# Side-chain substitutions in a minibinder directed at SecB

The starting design was a 64-residue minibinder with two helices, modelled against the protein-export chaperone SecB from Micavibrio aeruginosavorus.

Target sequence: MTDASTQSAPLDVRPMPLTIHAQYVKDVSFENPNAPHSLRPSADKPEIKVNVNMELNGLPENPGSPQMYEVSLRLRCASKRGDTTLFVAEIEYAAAVSAGEGVAQETMHPLMLIEVPRLIFPFARQILGDLTQQAGYPPLLIGPIDFQQLYIQRFAPDLQQKADEMARA

Starting binder sequence: SKLIKKVEKLSKKLKKLVIKKGRKKLKKAKNPEDKKEIIMETLRIIIEIMMTTSYIVFFIKQLQ

The predicted pose of the binder on its target:
């Protein structure tokens, strides 16, 4: 059954089973301990180390509203050339989210800790790029992150129990 | 709704088949690195089934 309003719209965007109510920076830190020496051009490419952490916290209930959660993404980047540190940057970037109607309870945890980080990571990545550019370096561009792999490694004990059951059979 | 129940039943059946296939691959694996990779890929598929099922159920409810 075709809705006439859908036919006239320039964009037909389907709702997701996830609502982002707010996005925000929770914390930022940056260290440039060997400037200006570390800013000099060098034939040696710097080594970049990226650490990623995700957290899920329930937010206080509001009557008549869906349960909300805070998903926090922490990125820590350290750049070194040999023994010389170029910079250390860290951001904690977060979103306040709720699940759409009909999302199964067993799917809430992976939905929050896989999909939400995928959605907010580009914003955190851009802030780190801006920080490194202002610090006198070429803007840092972190590559794609496999949040599903991170989730499996860190947050899926029930799924790892199933894997153990597979190994015994 | 009947349709939602059918989708959830199919999802459960599909997860069981993925686990069964992973078990067969694990029996043939010879070293720990290969076993770790098989487990990781099996879990990736299971998570994708769970999330896709949630999308499908959500959209079915939007049709009501």

The binder's second helix made most of the contacts. At one end, its Met40, Leu43, Arg44 and Ile47 gathered around target Ile152, with Arg44 also forming a salt bridge to target Asp146. Midway, binder Met50, Met51 and Ser54 met the target helix bearing Glu106, Thr107, Leu111 and Glu115. Farther along, binder Tyr55 and Phe58 rested on the target's Pro15–Pro17 loop. From the first helix, Lys15 paired with target Glu106 and Ile19 touched target Met166.

All structures and changes in binding were computational predictions, and none was checked by experiment. Each trial altered the incumbent, the best binder up to that point, and was compared with it.

## Trial 1. Lys15Met

Lys15Met was predicted to be neutral. This first-helix position gave up its salt bridge to target Glu106 and lay against target Met166 instead, while binder Lys16 gained a hydrogen bond to the backbone of target Ala169. The new contacts may have offset the lost ion pair. The starting design remained the incumbent.

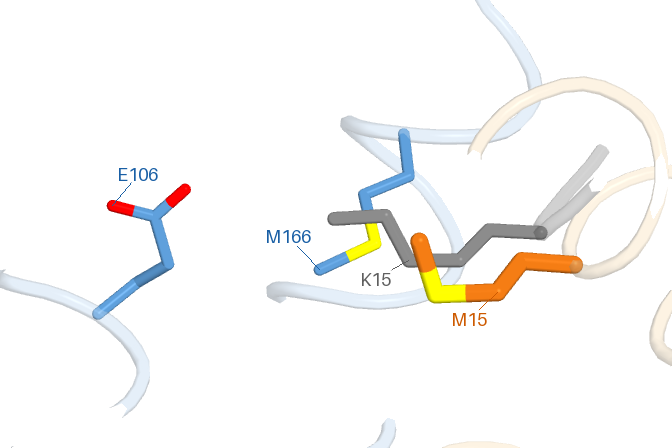
Lys15Met near target Glu106 and Met166, with the old side chain gray, the new one orange and target residues blue, as in every close-up. These views use one predicted model apiece and draw its polar contacts as dashes; a bond that most other predictions lack is treated as absent in the text.

## Trial 2. Tyr55Arg

With Tyr55Arg, predicted binding was essentially unchanged. The tyrosine ring had covered target Met16 and Pro17, whereas arginine formed a salt bridge with target Glu115. Binder Ser54 also lost hold of target Thr107. Charge pairing apparently compensated for the lost packing without exceeding it, and the substitution was not kept.

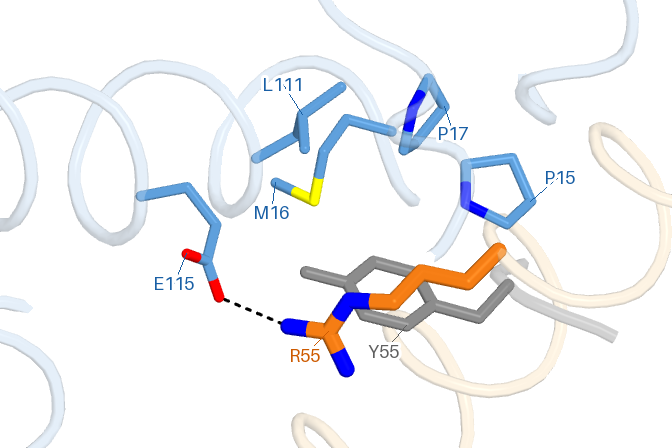
Tyr55Arg with target Met16, Pro17 and Glu115.

## Trial 3. Arg23Lys

Arg23Lys left the modelled interface about as good as before. The first-helix arginine had no stable partner, and lysine only grazed target Asp164 and Ala167. Little would be expected from exchanging positive side chains at the periphery, and the incumbent stood.

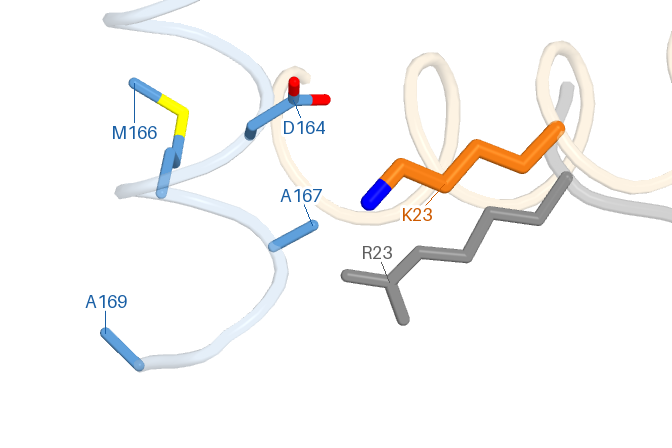
Arg23Lys beside target Asp164 and Ala167.

## Trial 4. Ile46Phe + Met51Asp + Lys61Arg

Ile46Phe + Met51Asp + Lys61Arg was predicted to be damaging and was rejected, although the binder could not be placed reliably. Previously, Ile46 had lacked a steady contact, Lys61 had touched target Gly102, and Met51 had packed against target Leu111 and Glu115. An aspartate beside a leucine and another acid plausibly did harm, but its effect was not isolated.

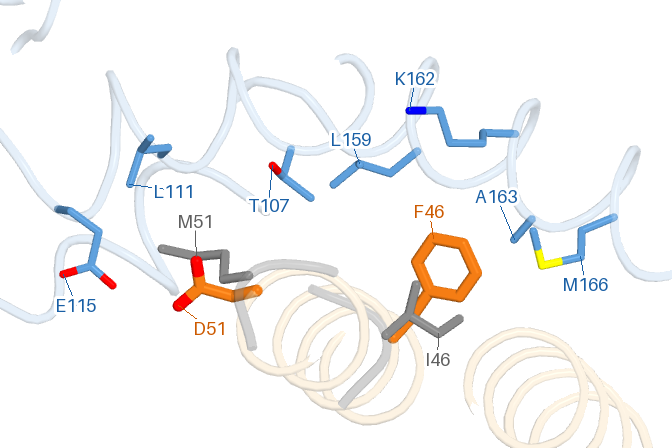
Met51Asp and Ile46Phe among target residues including Leu111, Glu115 and Met166.

## Trial 5. Ile47Met + Phe58His

Predicted binding was weaker with Ile47Met + Phe58His, and the pose was uncertain. Ile47 had sat against target Tyr151, Ile152 and Leu159, and Phe58 against the target's Pro15–Pro17 loop and Gly100. Either a more flexible chain or a smaller, more polar ring could have loosened this packing. Neither was retained.

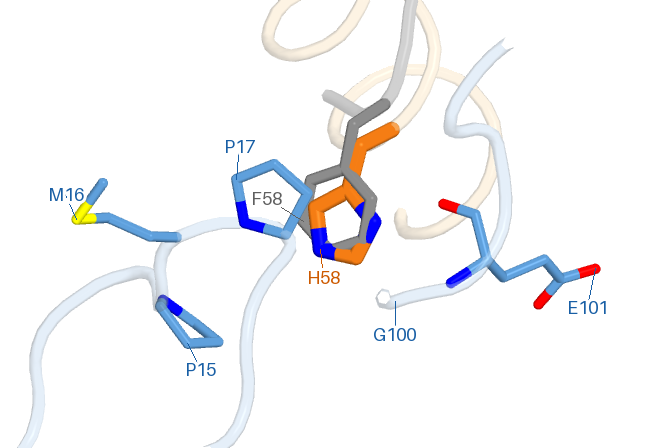
Phe58His at target Pro15, Met16, Pro17 and Gly100.

## Trial 6. Met40Ala

Met40Ala was predicted to be deleterious, with no dependable binding arrangement emerging. Methionine had reached target Gln149 and Ile152, a span that alanine's methyl group would be unlikely to cover. This single substitution suggested that the position needed bulk, and Met40 stayed.

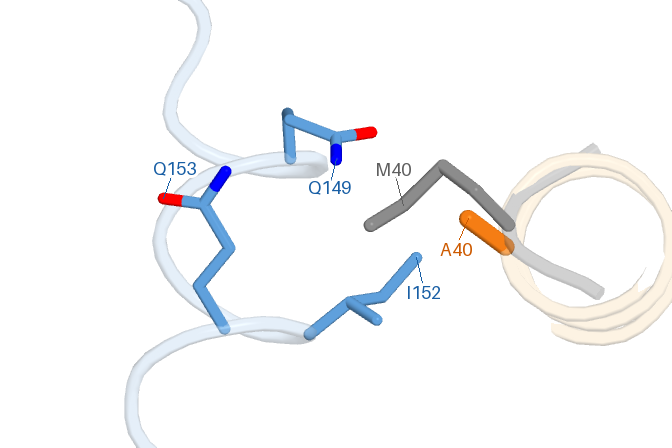
Met40Ala opposite target Gln149, Ile152 and Gln153.

## Trial 7. Val57Ala

Val57Ala was predicted to be tolerated. Valine had merely brushed target Gly102, and alanine made no lasting contact, so the truncation probably removed little of value. It offered no gain and was not adopted.

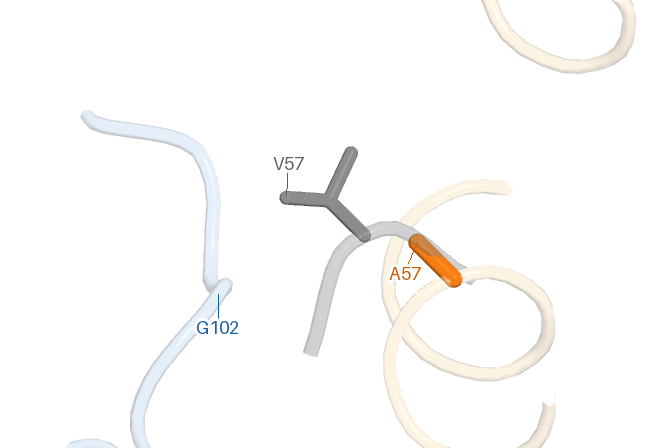
Val57Ala next to target Gly102.

## Trial 8. Arg44Lys + Tyr55Arg + Phe58Trp

Together, Arg44Lys + Tyr55Arg + Phe58Trp were predicted to be neutral. Lys44 preserved the salt bridge to target Asp146 and the backbone hydrogen bond with target Gln148, while the other hydrogen bond moved to target Gln149. Arg55 again paired with target Glu115, and Trp58 still covered target Pro15, Pro17 and Gly100, though not Met16. Conserving the charge at 44 and an aromatic ring at 58 may explain the tolerance. The incumbent was unchanged.

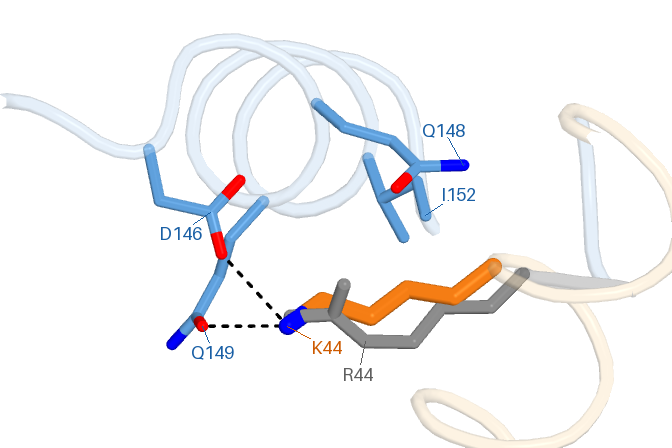
Arg44Lys with target Asp146, Gln148, Gln149 and Ile152.

## Trial 9. Met51Ile + Tyr55Phe

The modelled interface improved greatly with Met51Ile + Tyr55Phe. Both positions kept their partners: target Leu111 and Glu115 for Ile51, and target Met16 and Pro17 for Phe55. Elsewhere, binder Leu26 gained target Ala163 and binder Ile39 gained target Leu159 and Lys162, while several contacts lapsed, including binder Ser54's hydrogen bond to target Thr107.

A stiffer, branched side chain and a ring without a hydroxyl may have fitted these largely nonpolar surfaces better. The contacts did not clearly account for so large a gain, nor could it be credited to either substitution alone. This design became the incumbent.

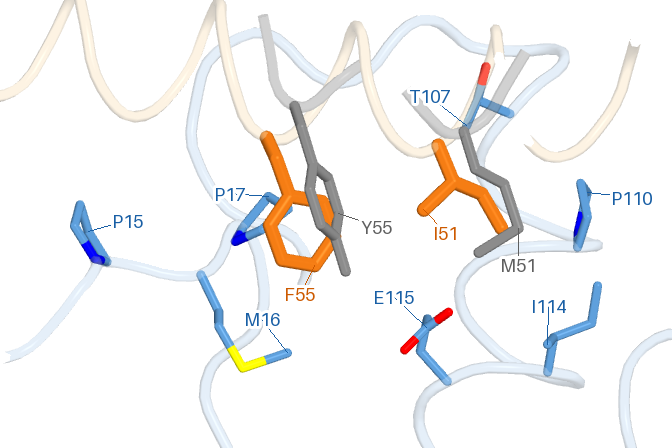
Met51Ile and Tyr55Phe facing target residues including Met16, Pro17, Ile114 and Glu115.

## Trial 10. Phe55His + Phe59Arg + Lys61Arg

The modelled interaction got weaker with Phe55His + Phe59Arg + Lys61Arg. His55 stayed on target Met16 and Pro17 and added a hydrogen bond to target Glu115. Arg59 skimmed target Pro15, where phenylalanine had made no steady contact, and Arg61 touched target Glu101 without the salt bridge that lysine now formed. The recently gained contacts of binder Leu26 and Ile39 disappeared, perhaps reflecting a shift of the whole binder. The set was discarded.

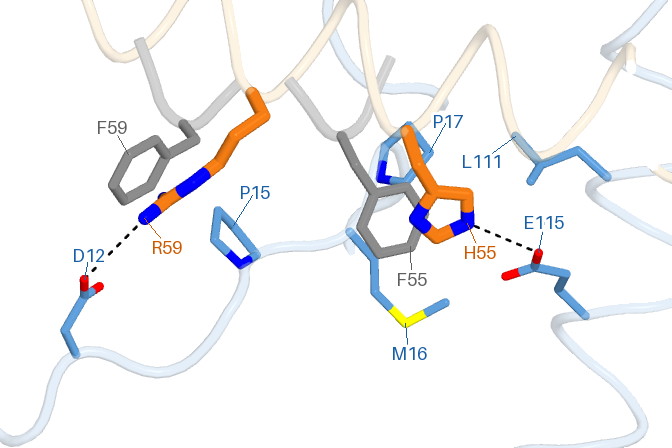
Phe55His and Phe59Arg near target Pro15, Met16, Pro17 and Glu115.

## Trial 11. Lys61Leu

Lys61Leu was predicted to be advantageous. Near the end of the second helix, leucine still lay against target Glu101 despite forfeiting the salt bridge, and binder Met40 gained contact with target Gln149. Exposed ion pairs often contribute little, and leucine may have suited the glutamate's nonpolar stem better. It was carried into the new incumbent.

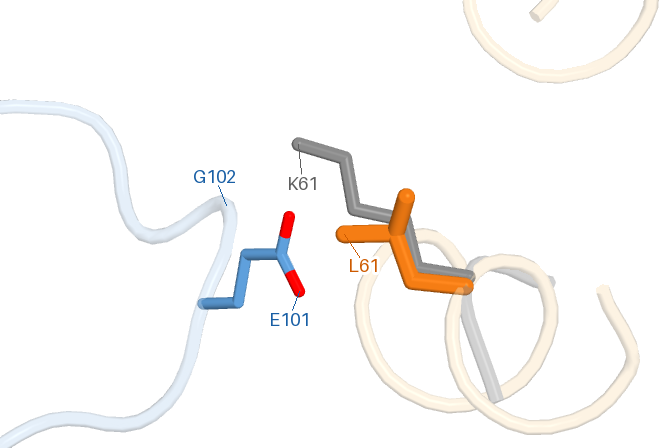
Lys61Leu beside target Glu101 and Gly102.

## Trial 12. Lys27Arg + Pro32Ala + Phe55Trp

Under Lys27Arg + Pro32Ala + Phe55Trp, the modelled interface deteriorated. Arg27 turned a marginal contact into a hydrogen bond with the backbone of target Ala169, Ala32 lost proline's faint contact with target Gln160, and Trp55 kept target Met16 and Pro17. Binder Ile39 left target Leu159. The bulkier ring or the missing proline could have altered the fit, but the contacts identified no clear cause. All were dropped.

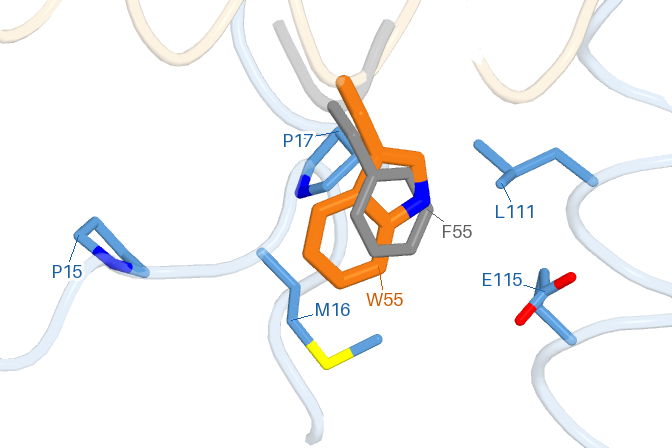
Phe55Trp against target Pro15, Met16 and Pro17.

## Trial 13. Lys15Met

Repeated on the current incumbent, Lys15Met was again predicted to be neutral. Lysine now scarcely reached target Glu106, and methionine settled on target Met166. Binder Lys16 and Ile19 gained contacts along the target's C-terminal segment while binder Arg23 and Leu26 lost theirs, suggesting a redistribution with no net benefit. The substitution was not taken up.

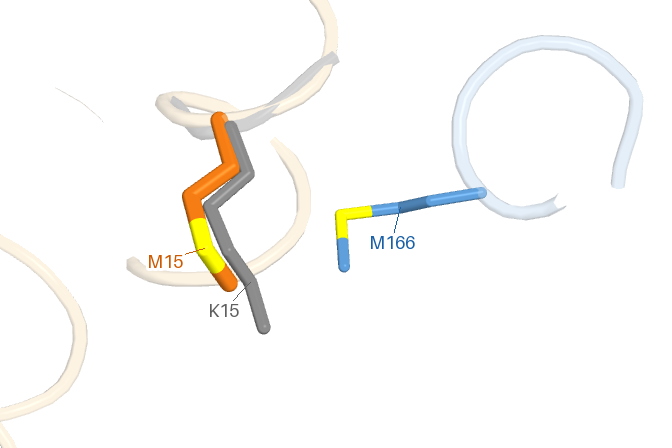
Lys15Met near target Met166, with the old binder superimposed on the new pose.

## Trial 14. Lys15Glu + Phe58Met

Predicted binding was much weaker with Lys15Glu + Phe58Met. Glu15 brought a negative charge close to target Glu106. Phe58 had spanned target Arg14 to Pro17, Gly100 and Glu101, of which methionine retained only Pro17 and Gly100. Repulsion and the loss of a broad ring were both credible causes, and the pair was rejected.

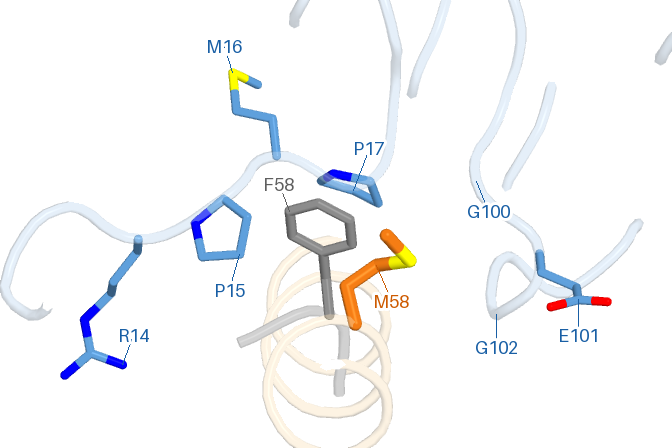
Phe58Met amid the target loops Arg14–Pro17 and Gly100–Gly102.

## Trial 15. Lys15Met + Ile19Ala + Phe58Tyr

Lys15Met + Ile19Ala + Phe58Tyr was predicted to be beneficial. Met15 lay on target Met166, which Ile19 had only grazed, and Ala19 nestled against target Ala163 and Ala167. Tyr58 kept the ring's contacts except target Arg14. Binder Lys20 also reached target Ala167, while binder Arg23 and Leu26 lost contacts.

The smaller residue at 19 may have let the helices approach more closely. Lys15Met alone had been neutral, pointing to the other substitutions or to the combination. All three entered the incumbent.

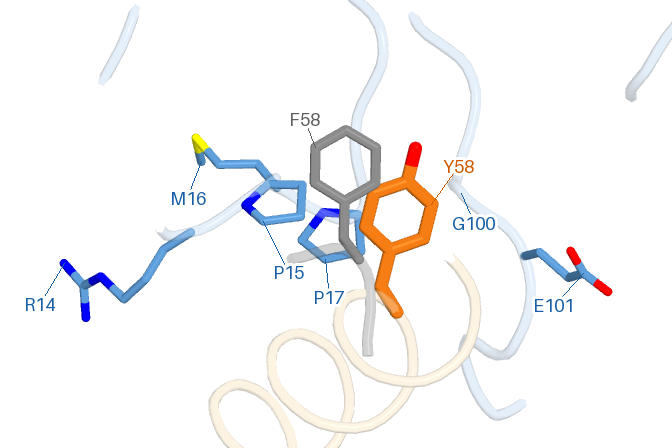
Phe58Tyr with target Arg14–Pro17, Gly100 and Glu101.

## Trial 16. Ser54Met

Ser54Met was predicted to be severely damaging. Serine had touched only target Pro17, whereas methionine also reached target Val103, Thr107 and Leu111. Meanwhile, binder Val57, Tyr58 and Phe59 lost contact with target Gly102, Glu101 and Pro15, respectively. The longer side chain probably wedged this end of the helix away from the loops, so serine was retained.

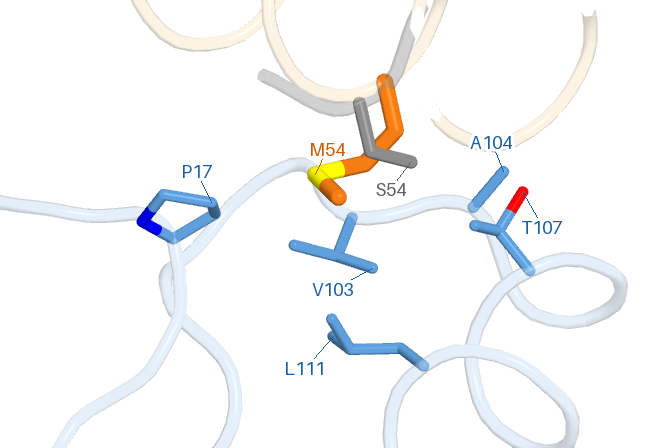
Ser54Met among target Pro17, Val103, Thr107 and Leu111.

## Trial 17. Ala19Ile + Met40Gln

With Ala19Ile + Met40Gln, the modelled interaction got weaker. Ile19 added target Met166 to alanine's contacts, but binder Lys20 lost target Ala167 and binder Ile46 lost target Met166. Gln40 hydrogen-bonded to target Gln149 in place of packing against it and target Ile152. The result was consistent with preferences for a small residue at 19 and a nonpolar one at 40, without separating them. Neither was kept.

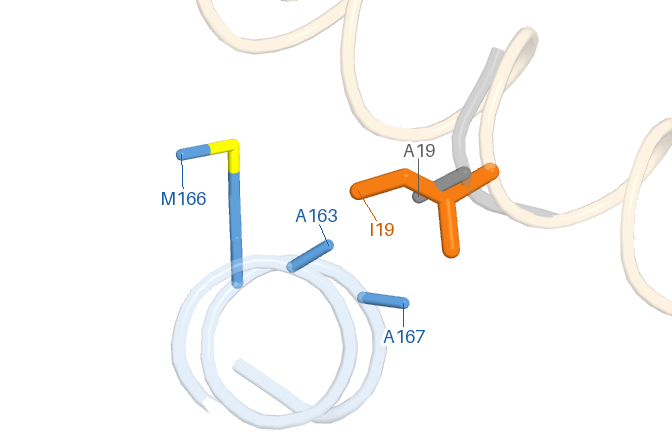
Ala19Ile facing target Ala163, Met166 and Ala167.

## Trial 18. Met50Arg + Phe55Gln

The modelled interface deteriorated sharply with Met50Arg + Phe55Gln. Methionine had packed against target Glu106 and Thr107, which arginine hardly reached despite its charge complementing the glutamate. Gln55 remained on target Met16 and Pro17 but offered no aromatic face. Losing nonpolar surface at either position could explain the decline, and the incumbent stood.

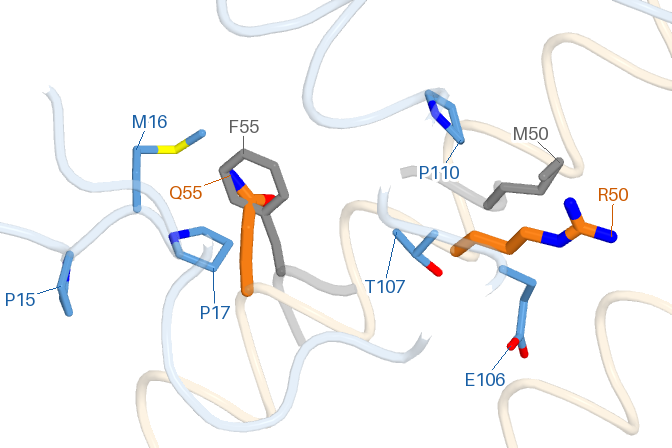
Phe55Gln and Met50Arg near target Met16, Pro17, Glu106 and Thr107.

## Trial 19. Lys16Val + Leu43Trp + Met50Arg

Lys16Val + Leu43Trp + Met50Arg was predicted to be strongly deleterious. Val16 lost lysine's hydrogen bond and packing with target Ala169. Trp43 kept target Ile152 and Leu159, adding target Lys162 and a hydrogen bond to the Leu159 backbone. Arg50 touched target Glu106 without forming a salt bridge and lost target Thr107. Its presence in two large declines made Arg50 suspect, though it was never tested alone. The set was rejected.

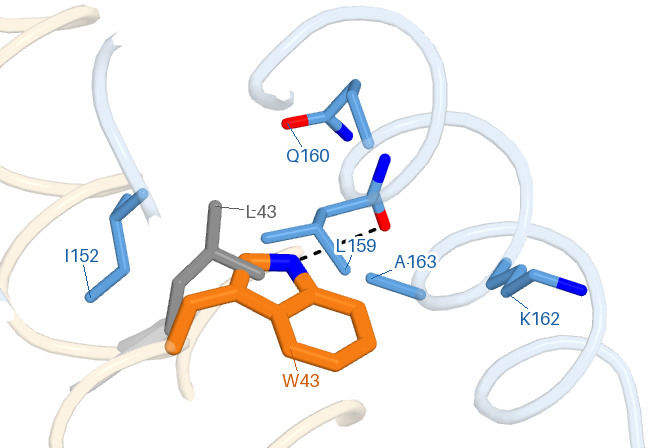
Leu43Trp beside target Ile152, Leu159 and Lys162.

## The resulting design and the target's preferences

The best design was that of trial 15, carrying Lys15Met + Ile19Ala + Met51Ile + Tyr55Phe + Phe58Tyr + Lys61Leu. Its interface was modelled with confidence, and its predicted binding was much stronger than that of the starting design.

Final binder sequence: SKLIKKVEKLSKKLMKLVAKKGRKKLKKAKNPEDKKEIIMETLRIIIEIMITTSFIVYFILQLQ

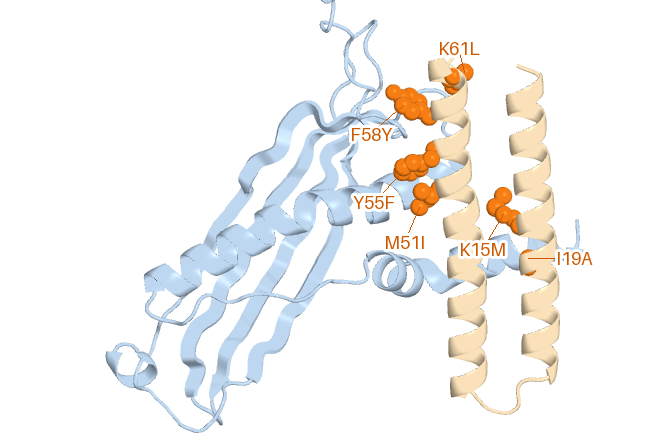
The final complex, with the target pale blue, the binder pale orange and side chains differing from the start as orange spheres.

The predictions favored a largely nonpolar second-helix face. Binder Met40, Leu43 and Ile47 surrounded target Ile152, flanked by a positive residue at 44 for target Asp146. Met50 and Ile51 covered the target helix from Glu106 to Glu115. The target's Pro15–Pro17 loop was best served by phenylalanine at 55 and an aromatic ring at 58, and target Glu101 by leucine at 61. Small residues were favored at binder position 54 and, less certainly, at 19, where the first helix met the target's C-terminal alanines.

The clearest things to avoid, according to the predictions, were truncating Met40 and enlarging Ser54 to methionine. Combined substitutions also cast doubt on acids at binder positions 15 and 51, arginine at 50 and loss of the ring at 58. Added salt bridges and hydrogen bonds did not reliably help, and the models tended to favor close nonpolar packing that left neighboring contacts intact.